The target was a 3-keto-disaccharide hydrolase domain-containing protein from Bradyrhizobium: MSNDAISFESTQTGAAPQGWTSTLTGTGAPKWTVENDATAPSKSKVLRQSGRATYPLLLKNDTNIKDGFVEIKFKAVAGSQDRAAGIVWRAKDANNYYVARANALEDNVVLYKTVNGARRPLDIVGRKGGYGIDAKVPSDTWHSLRVDFNGSRFRVSFNGKQLFEVEDSTFADAGKVGLWTKADSVTLFDDITYGEAER

The starting design was an 89-residue minibinder: SEDAKRAGRDVRKYVEELDDAQQLGYSPEVLEEVARPLEAALEEAEKYLTPSQREAHRRLVEALERFRRARDPLEQFEAIMEMKNILRQ

Backbone model:
Amino acid sequence: MSNDAISFESTQTGAAPQGWTSTLTGTGAPKWTVENDATAPSKSKVLRQSGRATYPLLLKNDTNIKDGFVEIKFKAVAGSQDRAAGIVWRAKDANNYYVARANALEDNVVLYKTVNGARRPLDIVGRKGGYGIDAKVPSDTWHSLRVDFNGSRFRVSFNGKQLFEVEDSTFADAGKVGLWTKADSVTLFDDITYGEAER
Amino acid sequence: SEDAKRAGRDVRKYVEELDDAQQLGYSPEVLEEVARPLEAALEEAEKYLTPSQREAHRRLVEALERFRRARDPLEQFEAIMEMKNILRQ
Repeated sequence: MSNDAISFESTQTGAAPQGWTSTLTGTGAPKWTVENDATAPSKSKVLRQSGRATYPLLLKNDTNIKDGFVEIKFKAVAGSQDRAAGIVWRAKDANNYYVARANALEDNVVLYKTVNGARRPLDIVGRKGGYGIDAKVPSDTWHSLRVDFNGSRFRVSFNGKQLFEVEDSTFADAGKVGLWTKADSVTLFDDITYGEAER
Repeated sequence: SEDAKRAGRDVRKYVEELDDAQQLGYSPEVLEEVARPLEAALEEAEKYLTPSQREAHRRLVEALERFRRARDPLEQFEAIMEMKNILRQ
């Protein structure tokens, strides 16, 4: 049942968010800072990823969730190689986790597993093969992305509507939740929530 | 058609897998293992091309050939970016 709303209001603009650990899959230099944004859904400060790395990660300290959810709002601001925002769950470390992400240059939402640093898209329940689900992801617009993960079944919702489910058993144990971007993406995050499944 | 849609999704999937493998610095053997399915997906997609898609498909095939001949990571990256940009059009 635990749901914790996150606020950056008490963090100085330009500072790294407290209570999170910046890391990465692959190479590069992530950069996570708290910033003012007049468009923020929370009417408060937002979190900005502006570094470049194969996959920047920001893992929430003190989380160890087996079944639950992660939900974010995000705004895709820039990036020419990629323009992505993602959520991570059951992370064992920076190279082993599930991720679901939206990409404004591709106009899709995709769920992957990352195993020993290698990212693989997973099949959608009811469809073999393919690459996620097409969905318009306009840049400079706030969207919401949510995953509900229970046992081996993951449900992905975008802008309040369920897009697809995935079934996978690779990471069965509790792990950290977090945020994710790709390559040269510049992404804002707000209204970050997560929690354990009830009962 | 559903066959055409599936073929297009497969091309996109394998372009992204090749991009991931290159970004992660994998060996030439692993890069080739990902390049072969992409080539096969392009051959399958060719069966369903509309006239308006033919130029984009030709450019994808040529970009894959440039990727396979590249021995410089920058050239590999540029070929992949061309493929991704074509698919985004």

The site combined target strand residues, including T54, Y55, R119 and P121, with loops bearing S80 to D82, L105 and E106, R127 to D134, and K182 and A183. The binder faced it with helices 1 and 4. All structures and binding outcomes described here were computed, and none was measured experimentally. Each mutant was made from, and compared with, the best design to that point, called the template.

K84L replaced a helix 4 lysine that formed a salt bridge with target D82 and lay near the like-charged target K182. Predicted binding was reduced. The leucine made no stable contact with the target, and a new salt bridge from binder R88 to target E106 apparently did not make up for the lost charge pair.

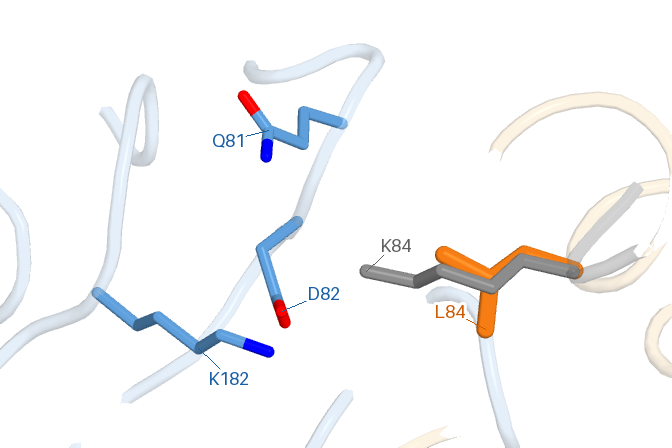
Binder substitution K84L, with the old side chain in gray, the new one in orange, and target Q81, D82 and K182 in blue. Each close-up shows one of several predicted models, with close polar atoms joined by dashes; the text counts only contacts that most of the models share.

In helix 1, D20N altered an aspartate that hydrogen-bonded to target Y55 and formed salt bridges with target R119 and K182. The substitution was predicted to be strongly deleterious, and the mutant could not be placed reliably on the target. Asparagine is similar in size but uncharged, suggesting that this basic patch needed the negative charge.

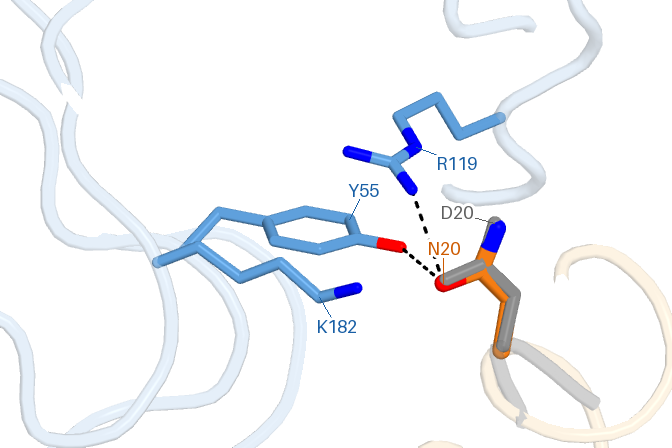
Binder substitution D20N with target Y55, R119 and K182.

D20A removed the same carboxylate from its place beside target Y55, R119 and K182. By the model, this mutant was far less likely to bind. The alanine had no lasting contact, the binder shifted, and its R12 no longer rested against target Y131. Both substitutions at this position pointed to D20 as an anchor.

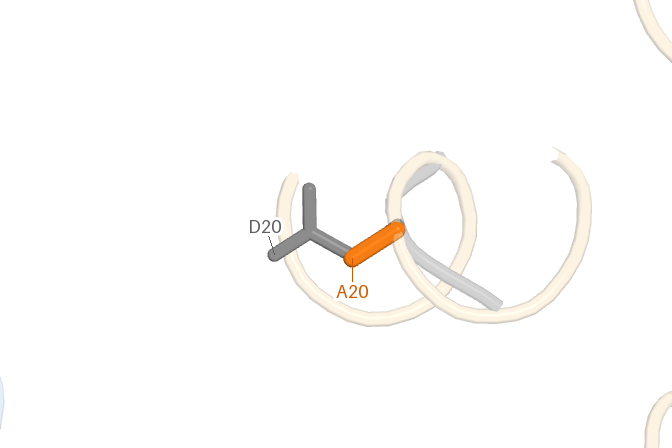
Binder substitution D20A, with the old binder superimposed on the new pose.

K84Q and R88W were introduced together in helix 4. Both original residues paired with target D82, and R88 also hydrogen-bonded to the backbone of target Q81 and lay against target L105. The combination was predicted to be very harmful. No dependable binding mode emerged, possibly because D82 had lost its positive partners, although the effects of the two substitutions could not be separated.

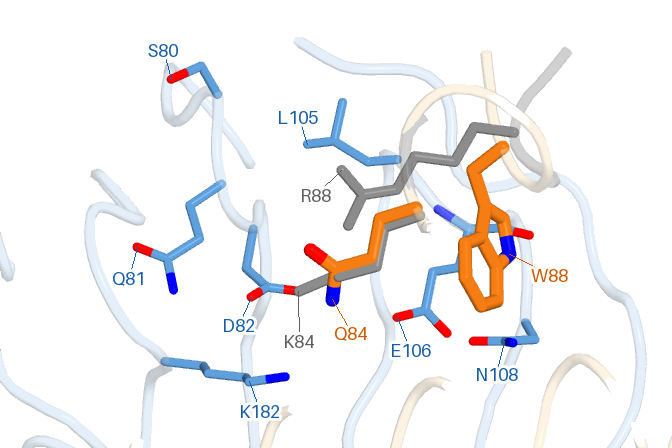
Binder substitutions K84Q and R88W, superimposed on the template's pose, near target Q81, D82, L105 and K182.

R12K changed a helix 1 arginine that hydrogen-bonded to the backbone of target E106 and leaned on target Y131. Predicted binding was essentially unchanged, and the template kept R12. The lysine formed a salt bridge with target D134 instead, which may have offset the contacts it gave up.

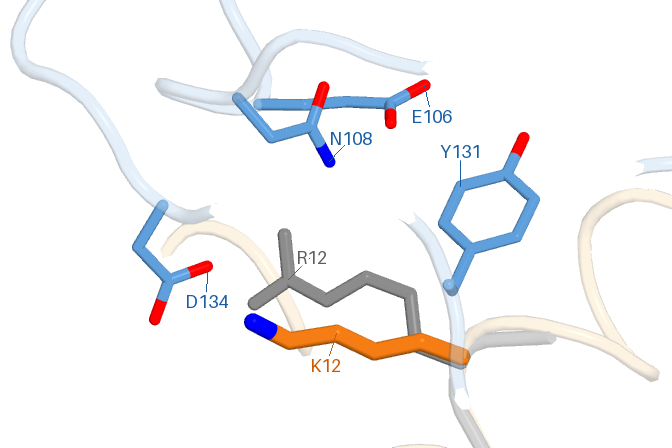
Binder substitution R12K with target E106, N108, Y131 and D134.

L24A shortened a helix 1 leucine that packed against target T54. The substitution was predicted to be harmful. Alanine kept no consistent contact, probably because it was too short to cover the threonine's nonpolar surface.

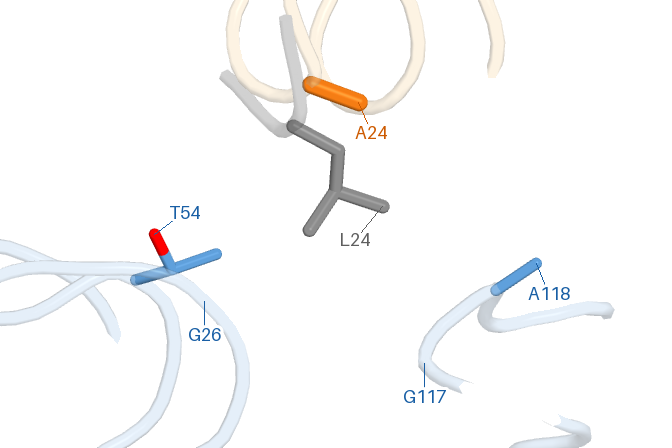
Binder substitution L24A with target G26, T54, G117 and A118.

M81S put a small polar residue in place of a helix 4 methionine that lay against target Q81. Predicted binding was greatly reduced. The serine did not engage the target, suggesting that the methionine's long side chain had helped seat the helix on this loop.

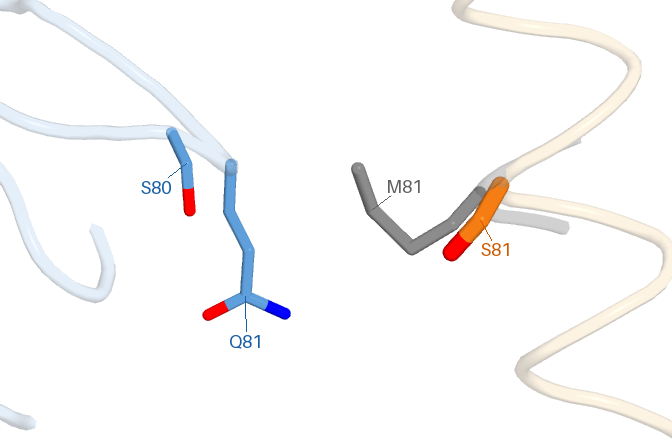
Binder substitution M81S with target S80 and Q81.

M81T exchanged the same methionine, the neighbor of target Q81, for a β-branched residue. This too was predicted to be strongly deleterious. Threonine only grazed Q81, so both replacements seemed to lack the reach and nonpolar surface of methionine.

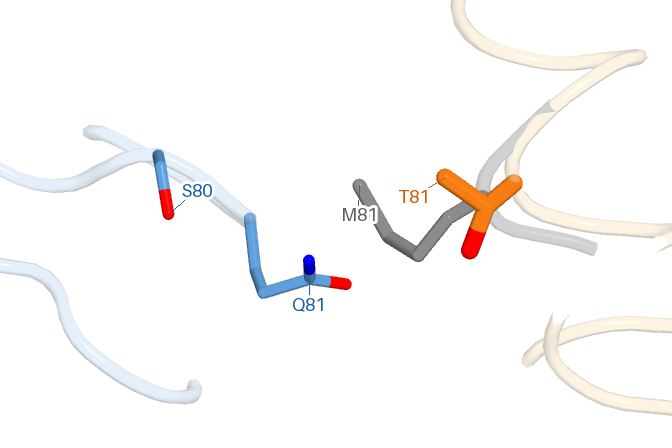
Binder substitution M81T with target S80 and Q81.

Q23M replaced a helix 1 glutamine that made only marginal contact with target T54 and Q81. The substitution was predicted to be beneficial, and the mutant became the template. Methionine packed against target T54, K182 and A183, while binder D19 gained a hydrogen bond to target Q81. A flexible nonpolar side chain probably suited the methyl groups of T54 and A183 and the aliphatic stem of K182 better than an amide did.

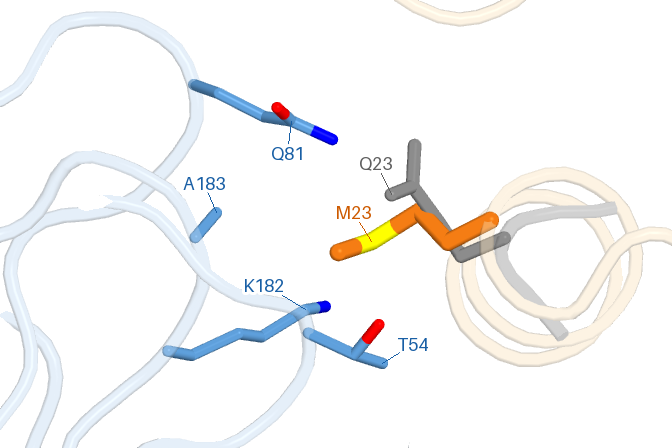
Binder substitution Q23M with target T54, Q81, K182 and A183.

E16K reversed the charge of a helix 1 glutamate that paired with target K182 and touched target Y131, but also sat near the acidic target residues D82 and E106. The model made this mutant much less likely to bind and gave it no well-defined position. Losing the salt bridge and placing a positive charge beside K182 presumably outweighed any relief of repulsion between the acids.

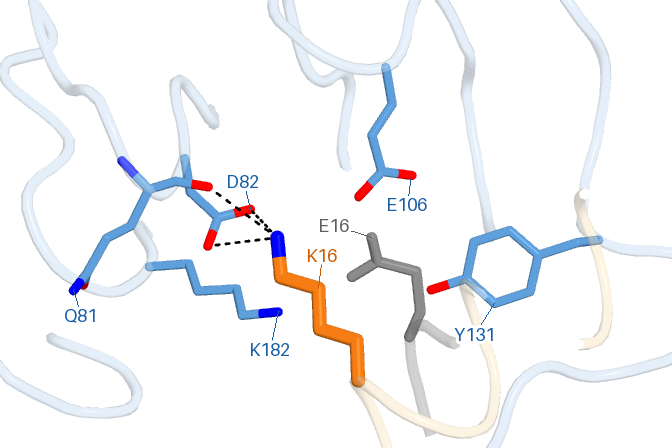
Binder substitution E16K with target Q81, D82, E106, Y131 and K182.

R6Q and K13R were combined in helix 1, where R6 had no persistent target contact and K13 rested on target P121 and Y131. Predicted binding was improved, and both substitutions joined M23 in the template. R13 kept the lysine's packing partners, and Q6 brushed the target loop from R127 to G130. Binder R9 now touched target Y131, and binder D10 hydrogen-bonded to the backbone of target G130. Closer engagement of this loop may have explained the gain, which could not be assigned to either substitution alone.

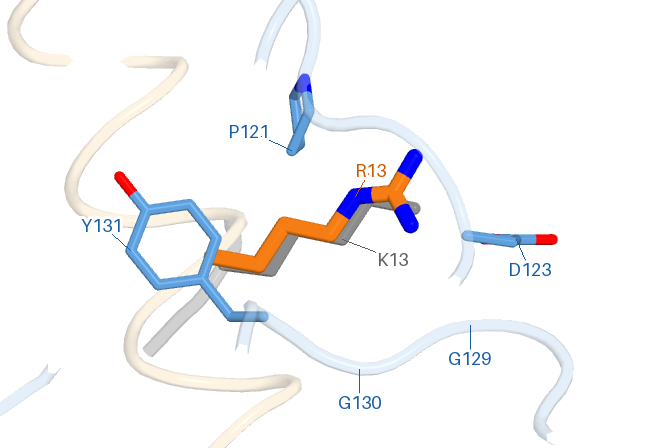
Binder substitution K13R with target P121, D123, G129, G130 and Y131.

K84G removed the helix 4 lysine side chain, which in this template paired with target D82, packed against target Q81 and hydrogen-bonded to the Q81 backbone. The substitution was predicted to be very harmful. Glycine retained none of these contacts. Binder D19 also lost its hydrogen bond to target Q81, and binder E16 its packing against target E106, although binder R13 gained a hydrogen bond to the target G130 backbone. Glycine's low helix propensity may have added to the cost of losing the charge.

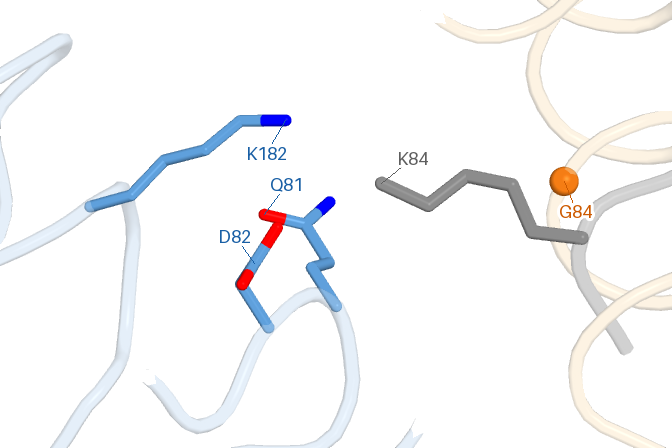
Binder substitution K84G with target Q81, D82 and K182.

D10E lengthened the helix 1 aspartate that hydrogen-bonded to the backbone of target G130. The change was predicted to be helpful and was carried into the template. Glutamate made the same hydrogen bond, while binder R88 lost its salt bridge with target D82, so the contacts did not explain the improvement.

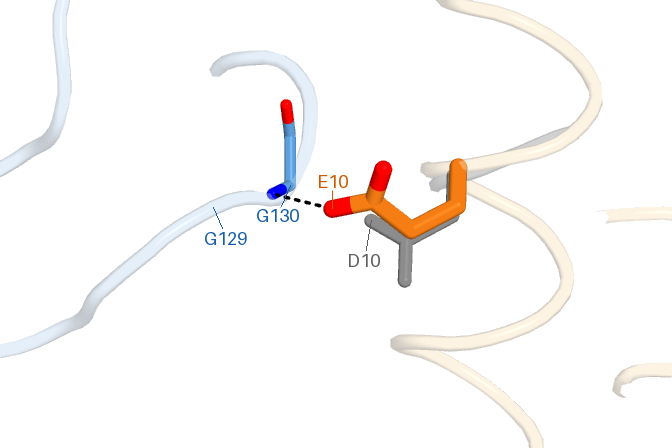
Binder substitution D10E with target G129 and G130.

R9L and R12Y together replaced two helix 1 arginines. R9 formed a salt bridge with target D134 and lay against target G130 and Y131, near the like-charged target R127, while R12 touched target E106 and Y131. By the model, the double mutant was less likely to bind. Y12 kept the arginine's packing partners, but L9 retained only G130. Elsewhere, binder R13 gained a salt bridge with target D123, while binder E16 and K84 lost some packing. Loss of the D134 pairing was a plausible cause, but neither substitution was tested alone.

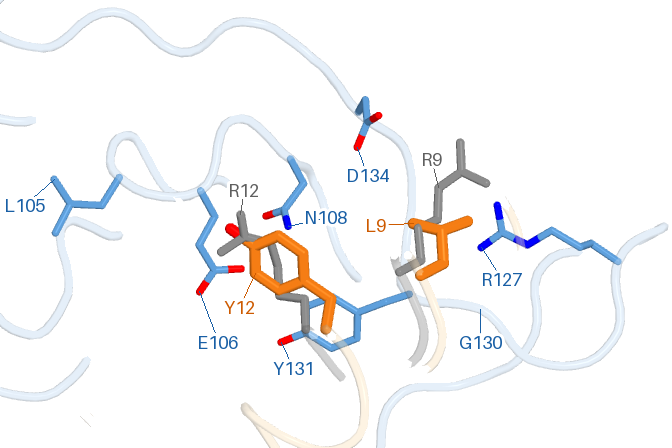
Binder substitutions R9L and R12Y with target E106, R127, G130, Y131 and D134.

K84W placed a bulky aromatic residue where the helix 4 lysine had engaged target Q81 and D82. Predicted binding was sharply reduced. Tryptophan settled against target E106 instead, binder R12 lost its packing against target E106 and Y131, and binder E16 formed new salt bridges with target R101 and R119. As with the other K84 mutants, loss of the charge pair with D82 probably contributed, here compounded by a rearranged interface.

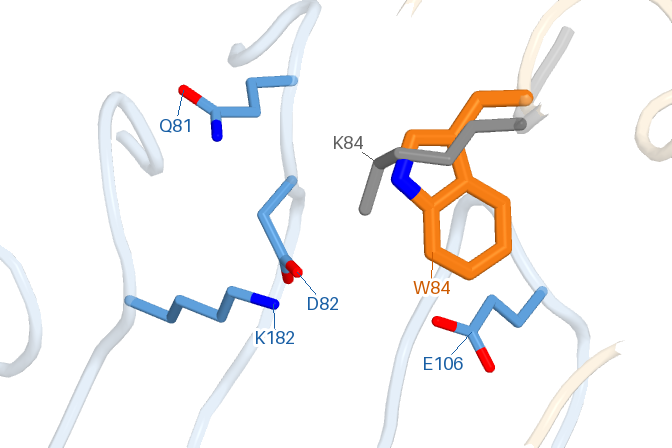
Binder substitution K84W with target Q81, D82, E106 and K182.

The best design carried R6Q, D10E, K13R and Q23M. Its interface was modelled with confidence, and its predicted binding was greatly improved over the start.

Its sequence was: SEDAKQAGREVRRYVEELDDAQMLGYSPEVLEEVARPLEAALEEAEKYLTPSQREAHRRLVEALERFRRARDPLEQFEAIMEMKNILRQ

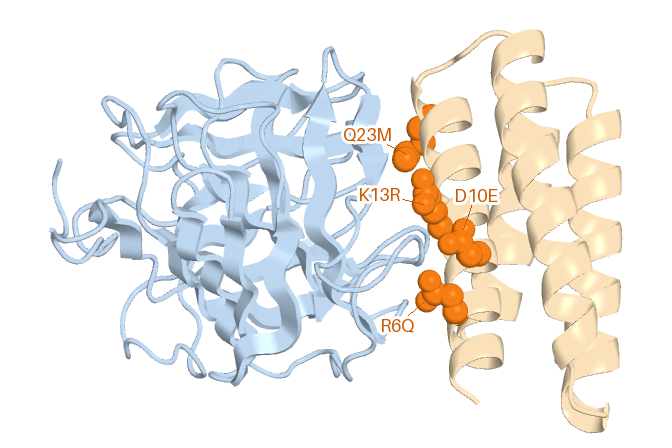
The final complex, with the target in pale blue, the binder in pale orange, and side chains that differ from the start as orange spheres.

Overall, the predictions favored acidic residues at binder positions 16 and 20, both paired with target K182 and the latter also with target R119 and Y55. Beside them, they favored sizeable nonpolar side chains, binder M23 and L24, over target T54. Earlier in helix 1, the preferred set was Q6, R9, E10 and R13 along the target loop around G130 and Y131, with arginine or lysine tolerated at position 12. On helix 4, the model preferred a long nonpolar M81 against target Q81 and a positive K84 paired with target D82. It disfavored neutralizing binder D20, reversing the charge of E16, shortening L24 or M81, replacing R9 and R12 together with uncharged residues, and every uncharged replacement tried for K84.